# Designing a minibinder against a BON domain-containing protein

The target was a bacterial BON domain-containing protein, or possibly one domain of it.

Target sequence: MYTAALAAPVEARNSSVPADEDLENLQIRLEAVLGSYVREIRLLRRQDGLVLQGRARSFYAKQLAQTVLRRLCEAPVIANEIEVH

Starting binder sequence: SEEEDRASLRLLLELFGPDAPDSEVIEDALGFFYAILQMVEEGHPEEAARILGRVVRLALALRAEGSHPSAAETLLRSAEDIRQVVRDYENQ

Computed backbone of the complex, before any changes:
């Protein structure tokens, strides 16, 4: 049940993009701040930044979510895929 | 709702503290104008006008705090341009 990933030190090639554990914590923070504006918040890690996903009732809420994320995380937001219904 | 408007304004003012770079404040806040234009294109000019009001209030609060005067002025100038777009759409 051992993998080389568990045994090896992880060196972030792009230190501005969060590791998986930090990403999960950031997602929890976003849900706490934004839960009344955006549902089903997801953050996807990419090599050059973050993709933001979710469901919002307005374009205002979609932009608010991106603004909050940009202020909480130094990694660039390369796409905002929040769906507005 | 007015409560959501006040809550989101307070959140944004807290996020745009004095340590935030002016360029990031401007970039993030201008994103709201893109959202307003999207609302107009989707046929919601009355709602776009309400959101524009929120952005104007943000810009005025930033100016009053004095922490981001360039961002505030940029937003107020852009809001005037966007207000005309919204008004033109409403008169069609």
């Amino acid at each position: 049940m051992y993998t080389a990933a568990l045994a090896a030190p992880v060196e972030a090639r792009n230190s501005s993009v969060p590791a998986d554990e930090d990403l999960e914590n950031l997602q929890i923070r976003l849900e706490a701040v934004l839960g009344s504006y955006v549902r089903e918040i997801r953050l996807l890690r990419r090599q050059d930044g973050l993709v933001l996903q979710g469901r919002a009732r307005s374009f205002y809420a979609k932009q608010l979510a991106q603004t909050v994320l940009r202020r909480l995380c130094e990694a660039p937001v390369i796409a905002n895929e929040i769906e507005v219904h | 709702s007015e409560e959501e408007d006040r809550a989101s304004l307070r959140l944004l003012l807290e996020l745009f503290g004095p340590d935030a770079p002016d360029s990031e404040v401007i970039e993030d806040a201008l994103g709201f104008f893109y959202a307003i234009l999207q609302m107009v294109e989707e046929g919601h000019p009355e709602e776009a006008a309400r959101i524009l009001g929120r952005v104007v209030r943000l810009a005025l609060a930033l100016r009053a705090e004095g922490s981001h005067p360039s961002a505030a002025e940029t937003l107020l100038r852009s809001a005037e341009d966007i207000r005309q777009v919204v008004r033109d759409y409403e008169n069609q």

All structures and binding outcomes were predicted by computation, and none was measured experimentally.

## The binder's second helix and its neighbours

The first variant was F32G/R54V. The binder's F32 lay against target Y60, Q63 and L64, and its R54 also met that tyrosine. The change was predicted to hurt binding, and the binder could not be placed reliably. Losing the phenyl ring probably left a gap, although either substitution could have contributed.

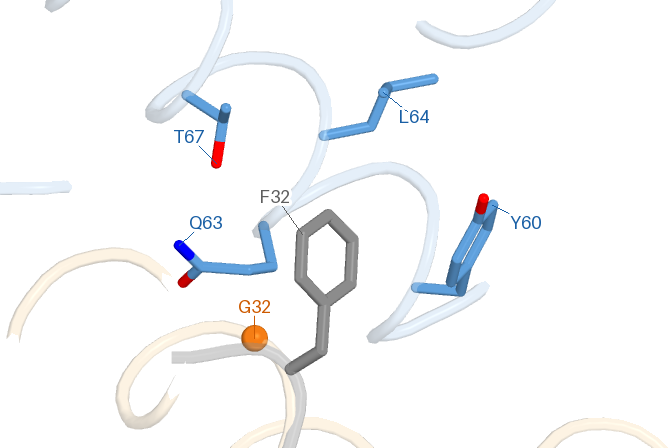
F32G overlaid on the earlier pose, with the old side chain gray, the new residue orange and target Y60, Q63, L64 and T67 blue. Only one of the repeated predictions is pictured each time, with dashes for its possible hydrogen bonds; only those that persist from model to model count as bonds in the text.

L15D/F32T, also made from the starting design, replaced the same ring and a leucine that touched target V68 and R71. According to the structural model, it decreased binding. No dependable complex emerged, plausibly because two hydrophobic contacts had been handed to small polar or charged groups.

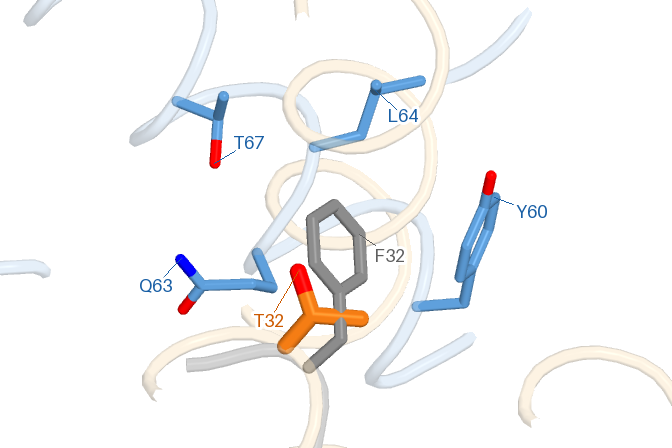
F32T overlaid on the earlier pose, beside target Y60, Q63, L64 and T67.

F33Y added a hydroxyl to a binder residue with no consistent target contact. The prediction suggested a more potent binder, and this became the best design so far. The tyrosine made no consistent contact either, leaving the gain unexplained.

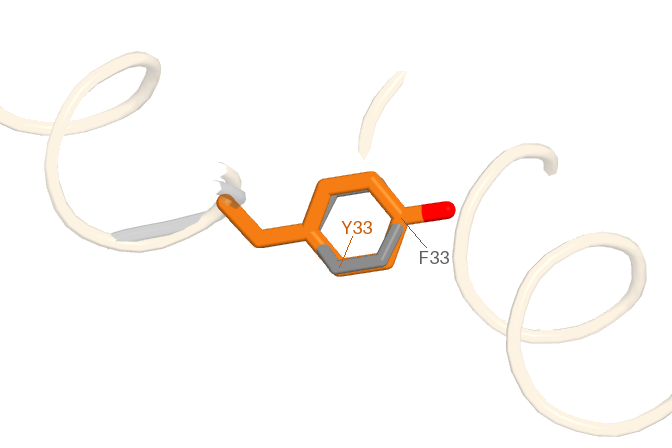
F33Y with the old binder overlaid on the new pose and no target residue nearby.

In D28Q/A35V, the binder's aspartate had touched target T67 and formed a salt bridge with target R70, while its alanine had met target F59. The change hurt predicted binding and was dropped. The binding mode became uncertain. Glutamine lacks the charge for a salt bridge and valine is bulkier and less suited to helices than alanine, so either could have been responsible.

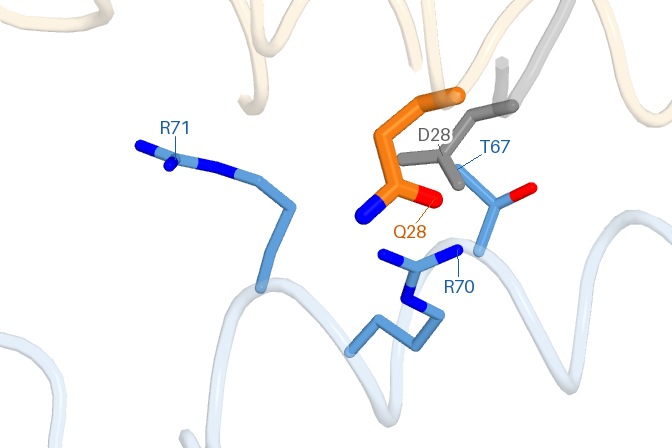
D28Q beside target T67, R70 and R71.

L11F/Q38E altered a first-helix leucine touching target V33 and V68, and a second-helix glutamine touching target F59. In the model, binding decreased, so neither was kept. Both new residues retained those partners, and binder F11 also reached target L64, but binder S8 no longer nestled against target Y60. The larger ring may have shifted the fit.

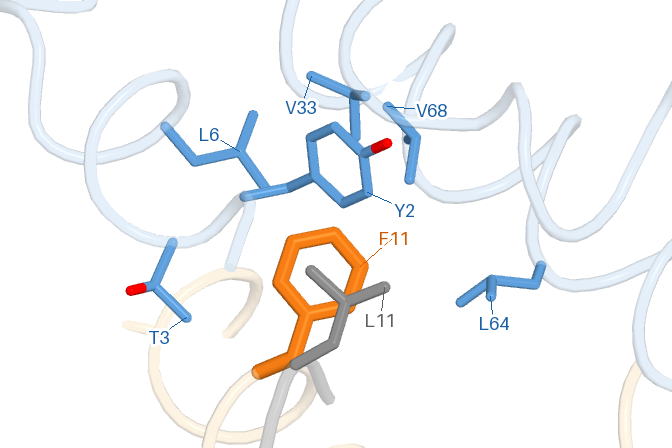
L11F among target Y2, T3, L6, V33, L64 and V68.

## The binder's loops and the interface edge

H44E/H68S replaced two loop histidines, neither in lasting contact with the target. The pair was predicted to make the binder more potent and was carried forward. The new residues also stayed off the target. Elsewhere, binder F32 gained target T67, while binder S8 and L12 lost packing with target Y60 and L64, respectively. Any benefit was probably indirect.

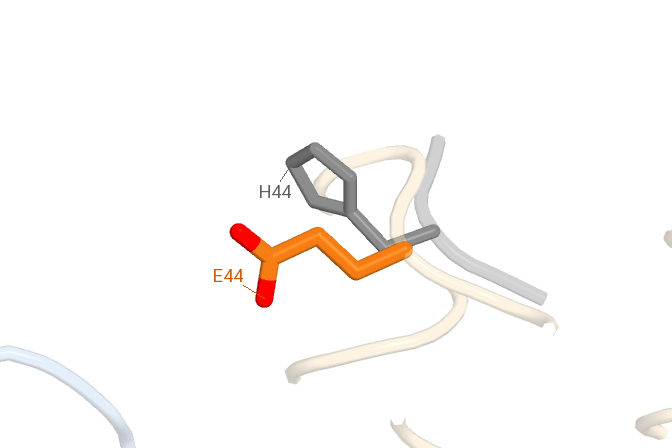
H44E, with no target residue close enough to show.

A20I/E46F changed a loop alanine and a third-helix glutamate, both without regular target contacts. The change greatly helped predicted binding and joined the best design so far. Binder I20 now rested against target R71, while binder F46 found no partner on the target. Arginine's hydrocarbon stem can accommodate a hydrophobic neighbour, which may explain some of the gain, but the substitutions were not tested separately.

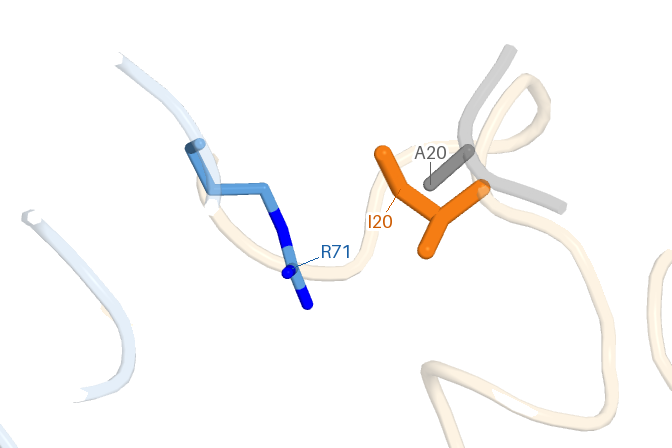
A20I beside target R71.

## Around target Y37, F59 and Y60

Before L12I/F32N, binder L12 only grazed target Y60 and L64, whereas binder F32 spanned target Y60, Q63, L64 and T67. According to the model, the pair sharply decreased binding, and it was discarded. No trustworthy pose was found. Loss of the ring seemed the likelier cause, since asparagine cannot cover the same surface.

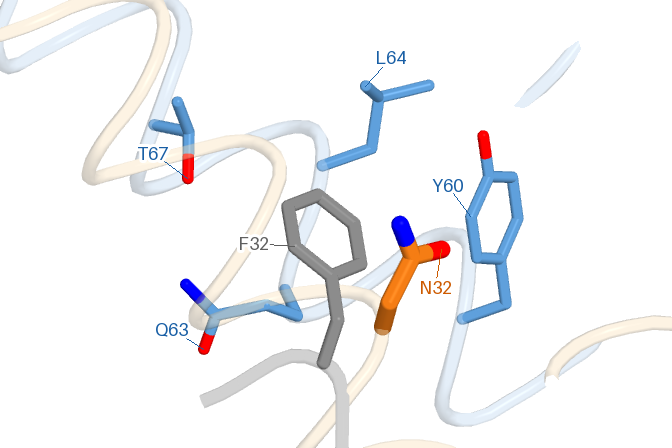
F32N overlaid on the earlier pose, beside target Y60, Q63, L64 and T67.

E4L/R54Y replaced residues that by then only brushed target Y37 and Y60, respectively. The variant was predicted to be far less potent and was set aside. Binder L4 and S8 both gained packing and backbone hydrogen bonds with target Y37, and S8 settled against target Y60 again, but binder Y54 made no lasting contact. These added contacts did not explain the decline.

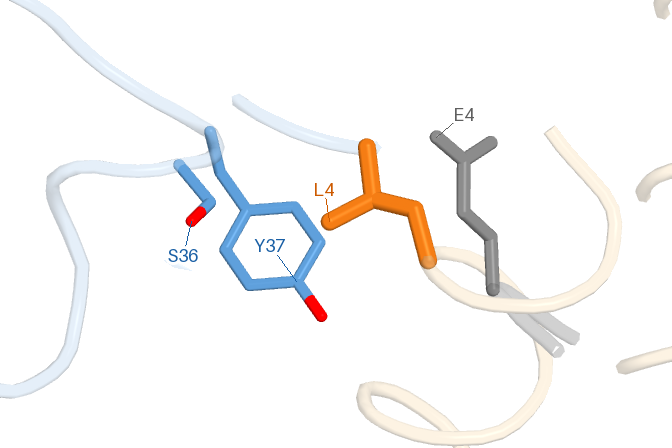
E4L beside target S36 and Y37.

M39V/R54Y paired the same arginine substitution with one at a methionine touching target F59. This change severely hurt predicted binding and was not retained. The binder's position was unresolved. Valine may have been too short to replace methionine, although R54Y was shared with the previous variant and also remained suspect.

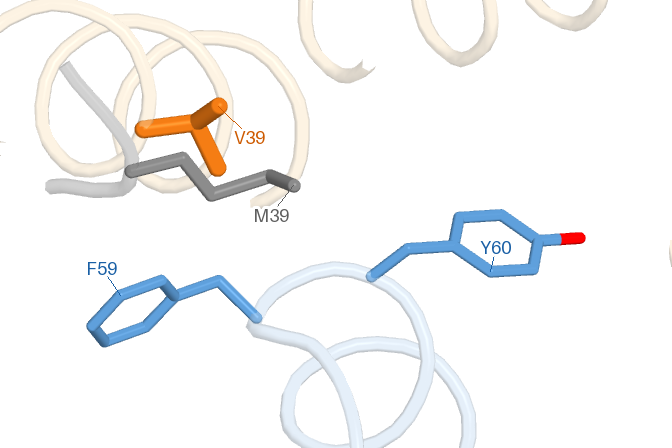
M39V beside target F59 and Y60.

S8H/I51Y changed two partners of target Y60: a serine that hydrogen-bonded to it and an isoleucine that leaned on it. Modelled binding decreased steeply, leaving the best design so far unchanged. No reliable arrangement emerged, perhaps because two larger side chains crowded the target tyrosine.

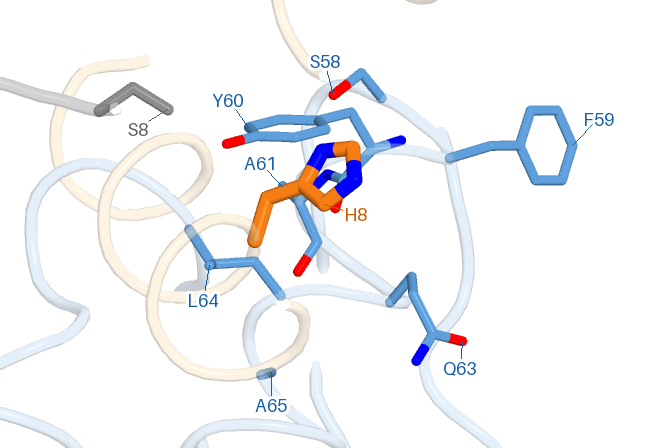
S8H overlaid on the earlier pose, near target residues including F59, Y60, Q63 and L64.

## The outer helix and the contacts with target Y60 and R71

S78I/R87E altered two residues on the binder's fourth helix, neither consistently touching the target. It was predicted to make the binder more potent and became the best design so far. Both positions remained out of contact, but binder R54 regained packing with target Y60, and binder E24 lost its salt bridge to target R71. A change in helix packing or overall charge might have been responsible.

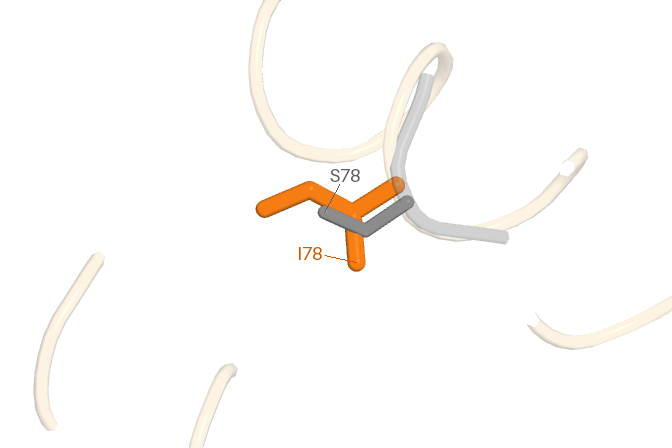
S78I, with no target residue close enough to show.

In L15F/D28N, the binder's leucine had touched target T67, V68 and R71, with a backbone hydrogen bond to the last. Its aspartate had met target T67 and formed salt bridges with target R70 and R71. The change badly hurt predicted binding and was dropped. The complex could not be modelled with confidence. Phenylalanine may have been too bulky, and asparagine, like glutamine earlier, removed a complementary charge.

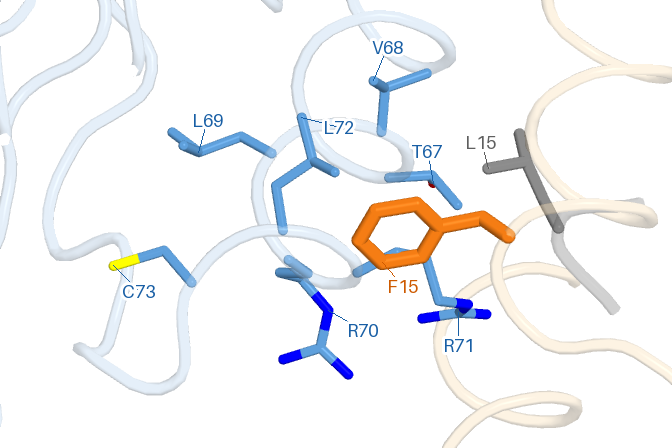
L15F overlaid on the earlier pose, near target residues including T67, V68, R70 and R71.

S8H/P69R replaced the serine hydrogen-bonded to target Y60 and a fourth-helix proline with no regular target contact. According to the model, binding decreased greatly, so the pair was rejected. Binder H8 touched and hydrogen-bonded to target Y37 and Y60, but binder L11, F32 and M39 lost target L64, T67 and Y60, respectively. Histidine may have gained its contacts at the expense of the surrounding fit.

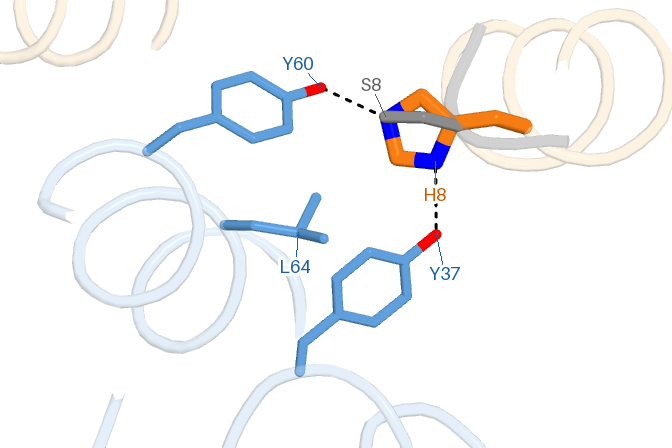
S8H beside target Y37, Y60 and L64.

S8I/F32H changed that serine again, along with the ring spanning target Y60, Q63, L64 and T67. The variant was expected to bind far less potently and was not kept. Its pose was uncertain. Isoleucine has no hydroxyl for hydrogen bonding, and histidine is smaller and more polar than phenylalanine, so both could have contributed.

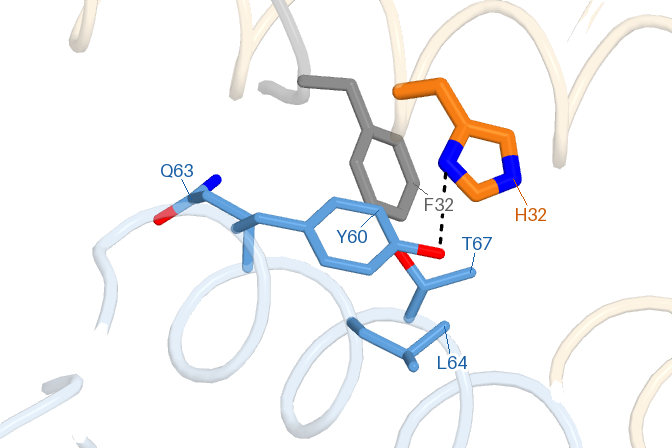
F32H beside target Y60, Q63, L64 and T67.

S8H/E80R replaced the same serine and a fourth-helix glutamate without a lasting target contact. The change strongly hurt predicted binding and was discarded. Binder R80 stayed off the target, and binder H8 again engaged target Y37 and Y60. Meanwhile, binder F32 lost target T67, and binder M39 and R54 lost target Y60. The recurring pattern implicated histidine, although it was never tested alone.

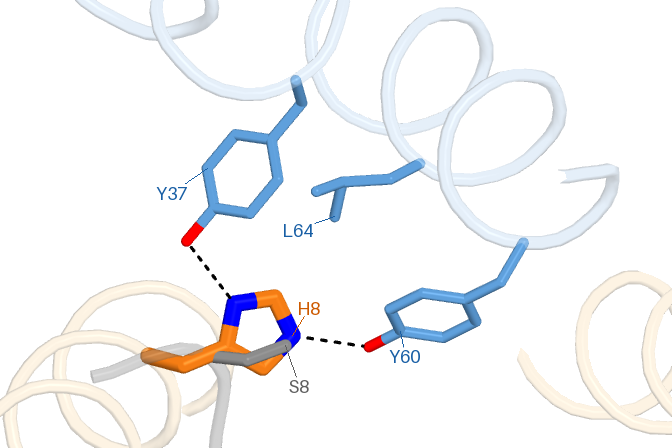
S8H with target Y37, Y60 and L64.

S23A/L52A changed residues on the binder's second and third helices, neither in consistent contact with the target. Modelled binding decreased, and the pair was not adopted. Neither alanine engaged the target, but binder E24 recovered its salt bridge to target R71 while binder R54 lost target Y60. Shortening the leucine may have loosened the binder's own fold.

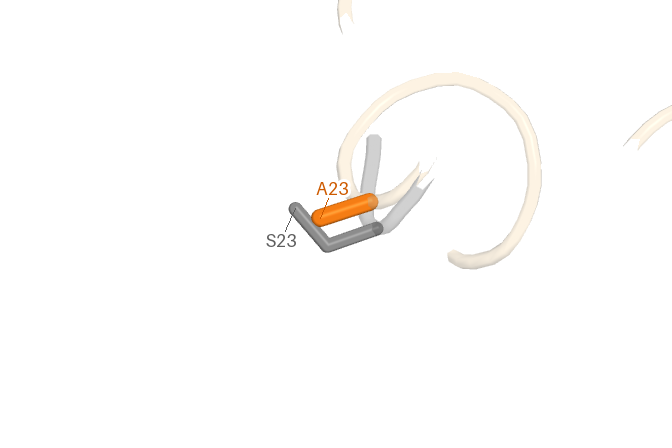
S23A, with no target residue close enough to show.

## What the target wants from a binder

The best design overall carried A20I/F33Y/H44E/E46F/H68S/S78I/R87E. It was predicted to bind far better than the start, through a confidently modelled interface.

Final sequence: SEEEDRASLRLLLELFGPDIPDSEVIEDALGFYYAILQMVEEGEPFEAARILGRVVRLALALRAEGSSPSAAETLLRIAEDIRQVVEDYENQ

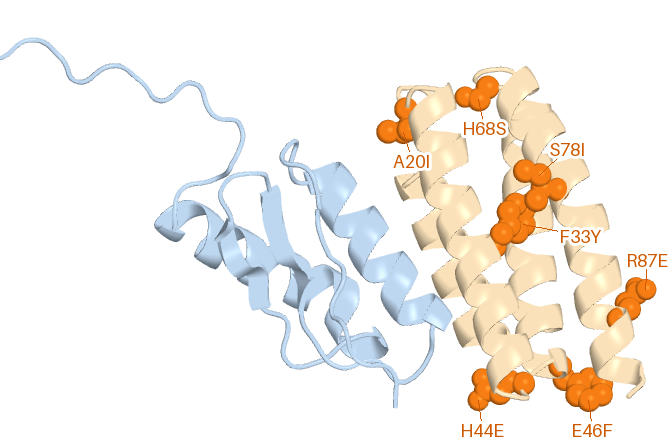
The final complex, with the target pale blue, the binder pale orange and side chains that differ from the start as orange spheres.

The predictions favored a hydrophobic centre, with binder F32 across target Y60, Q63, L64 and T67. Beside it, binder L11 met target V33 and L64, and binder L15 met target T67, V68 and R71. Target Y60 took a hydrogen bond from the binder's small S8 and was surrounded by binder L12, M39, I51 and R54. Target F59 lay against binder A35, Q38, M39 and E42. Near target R70 and R71, the favored design combined the negative charges of binder E27 and D28 with the hydrophobic binder I20.

The predictions disfavored variants with smaller or polar residues at binder position 32, larger ones at 8, neutral amides at 28, or replacements for L15 or R54, although all of these came paired with another substitution. Extra local contacts did not guarantee better predicted binding. The favored route preserved the central side chains and changed positions around and behind them, of which only binder I20 consistently touched the target.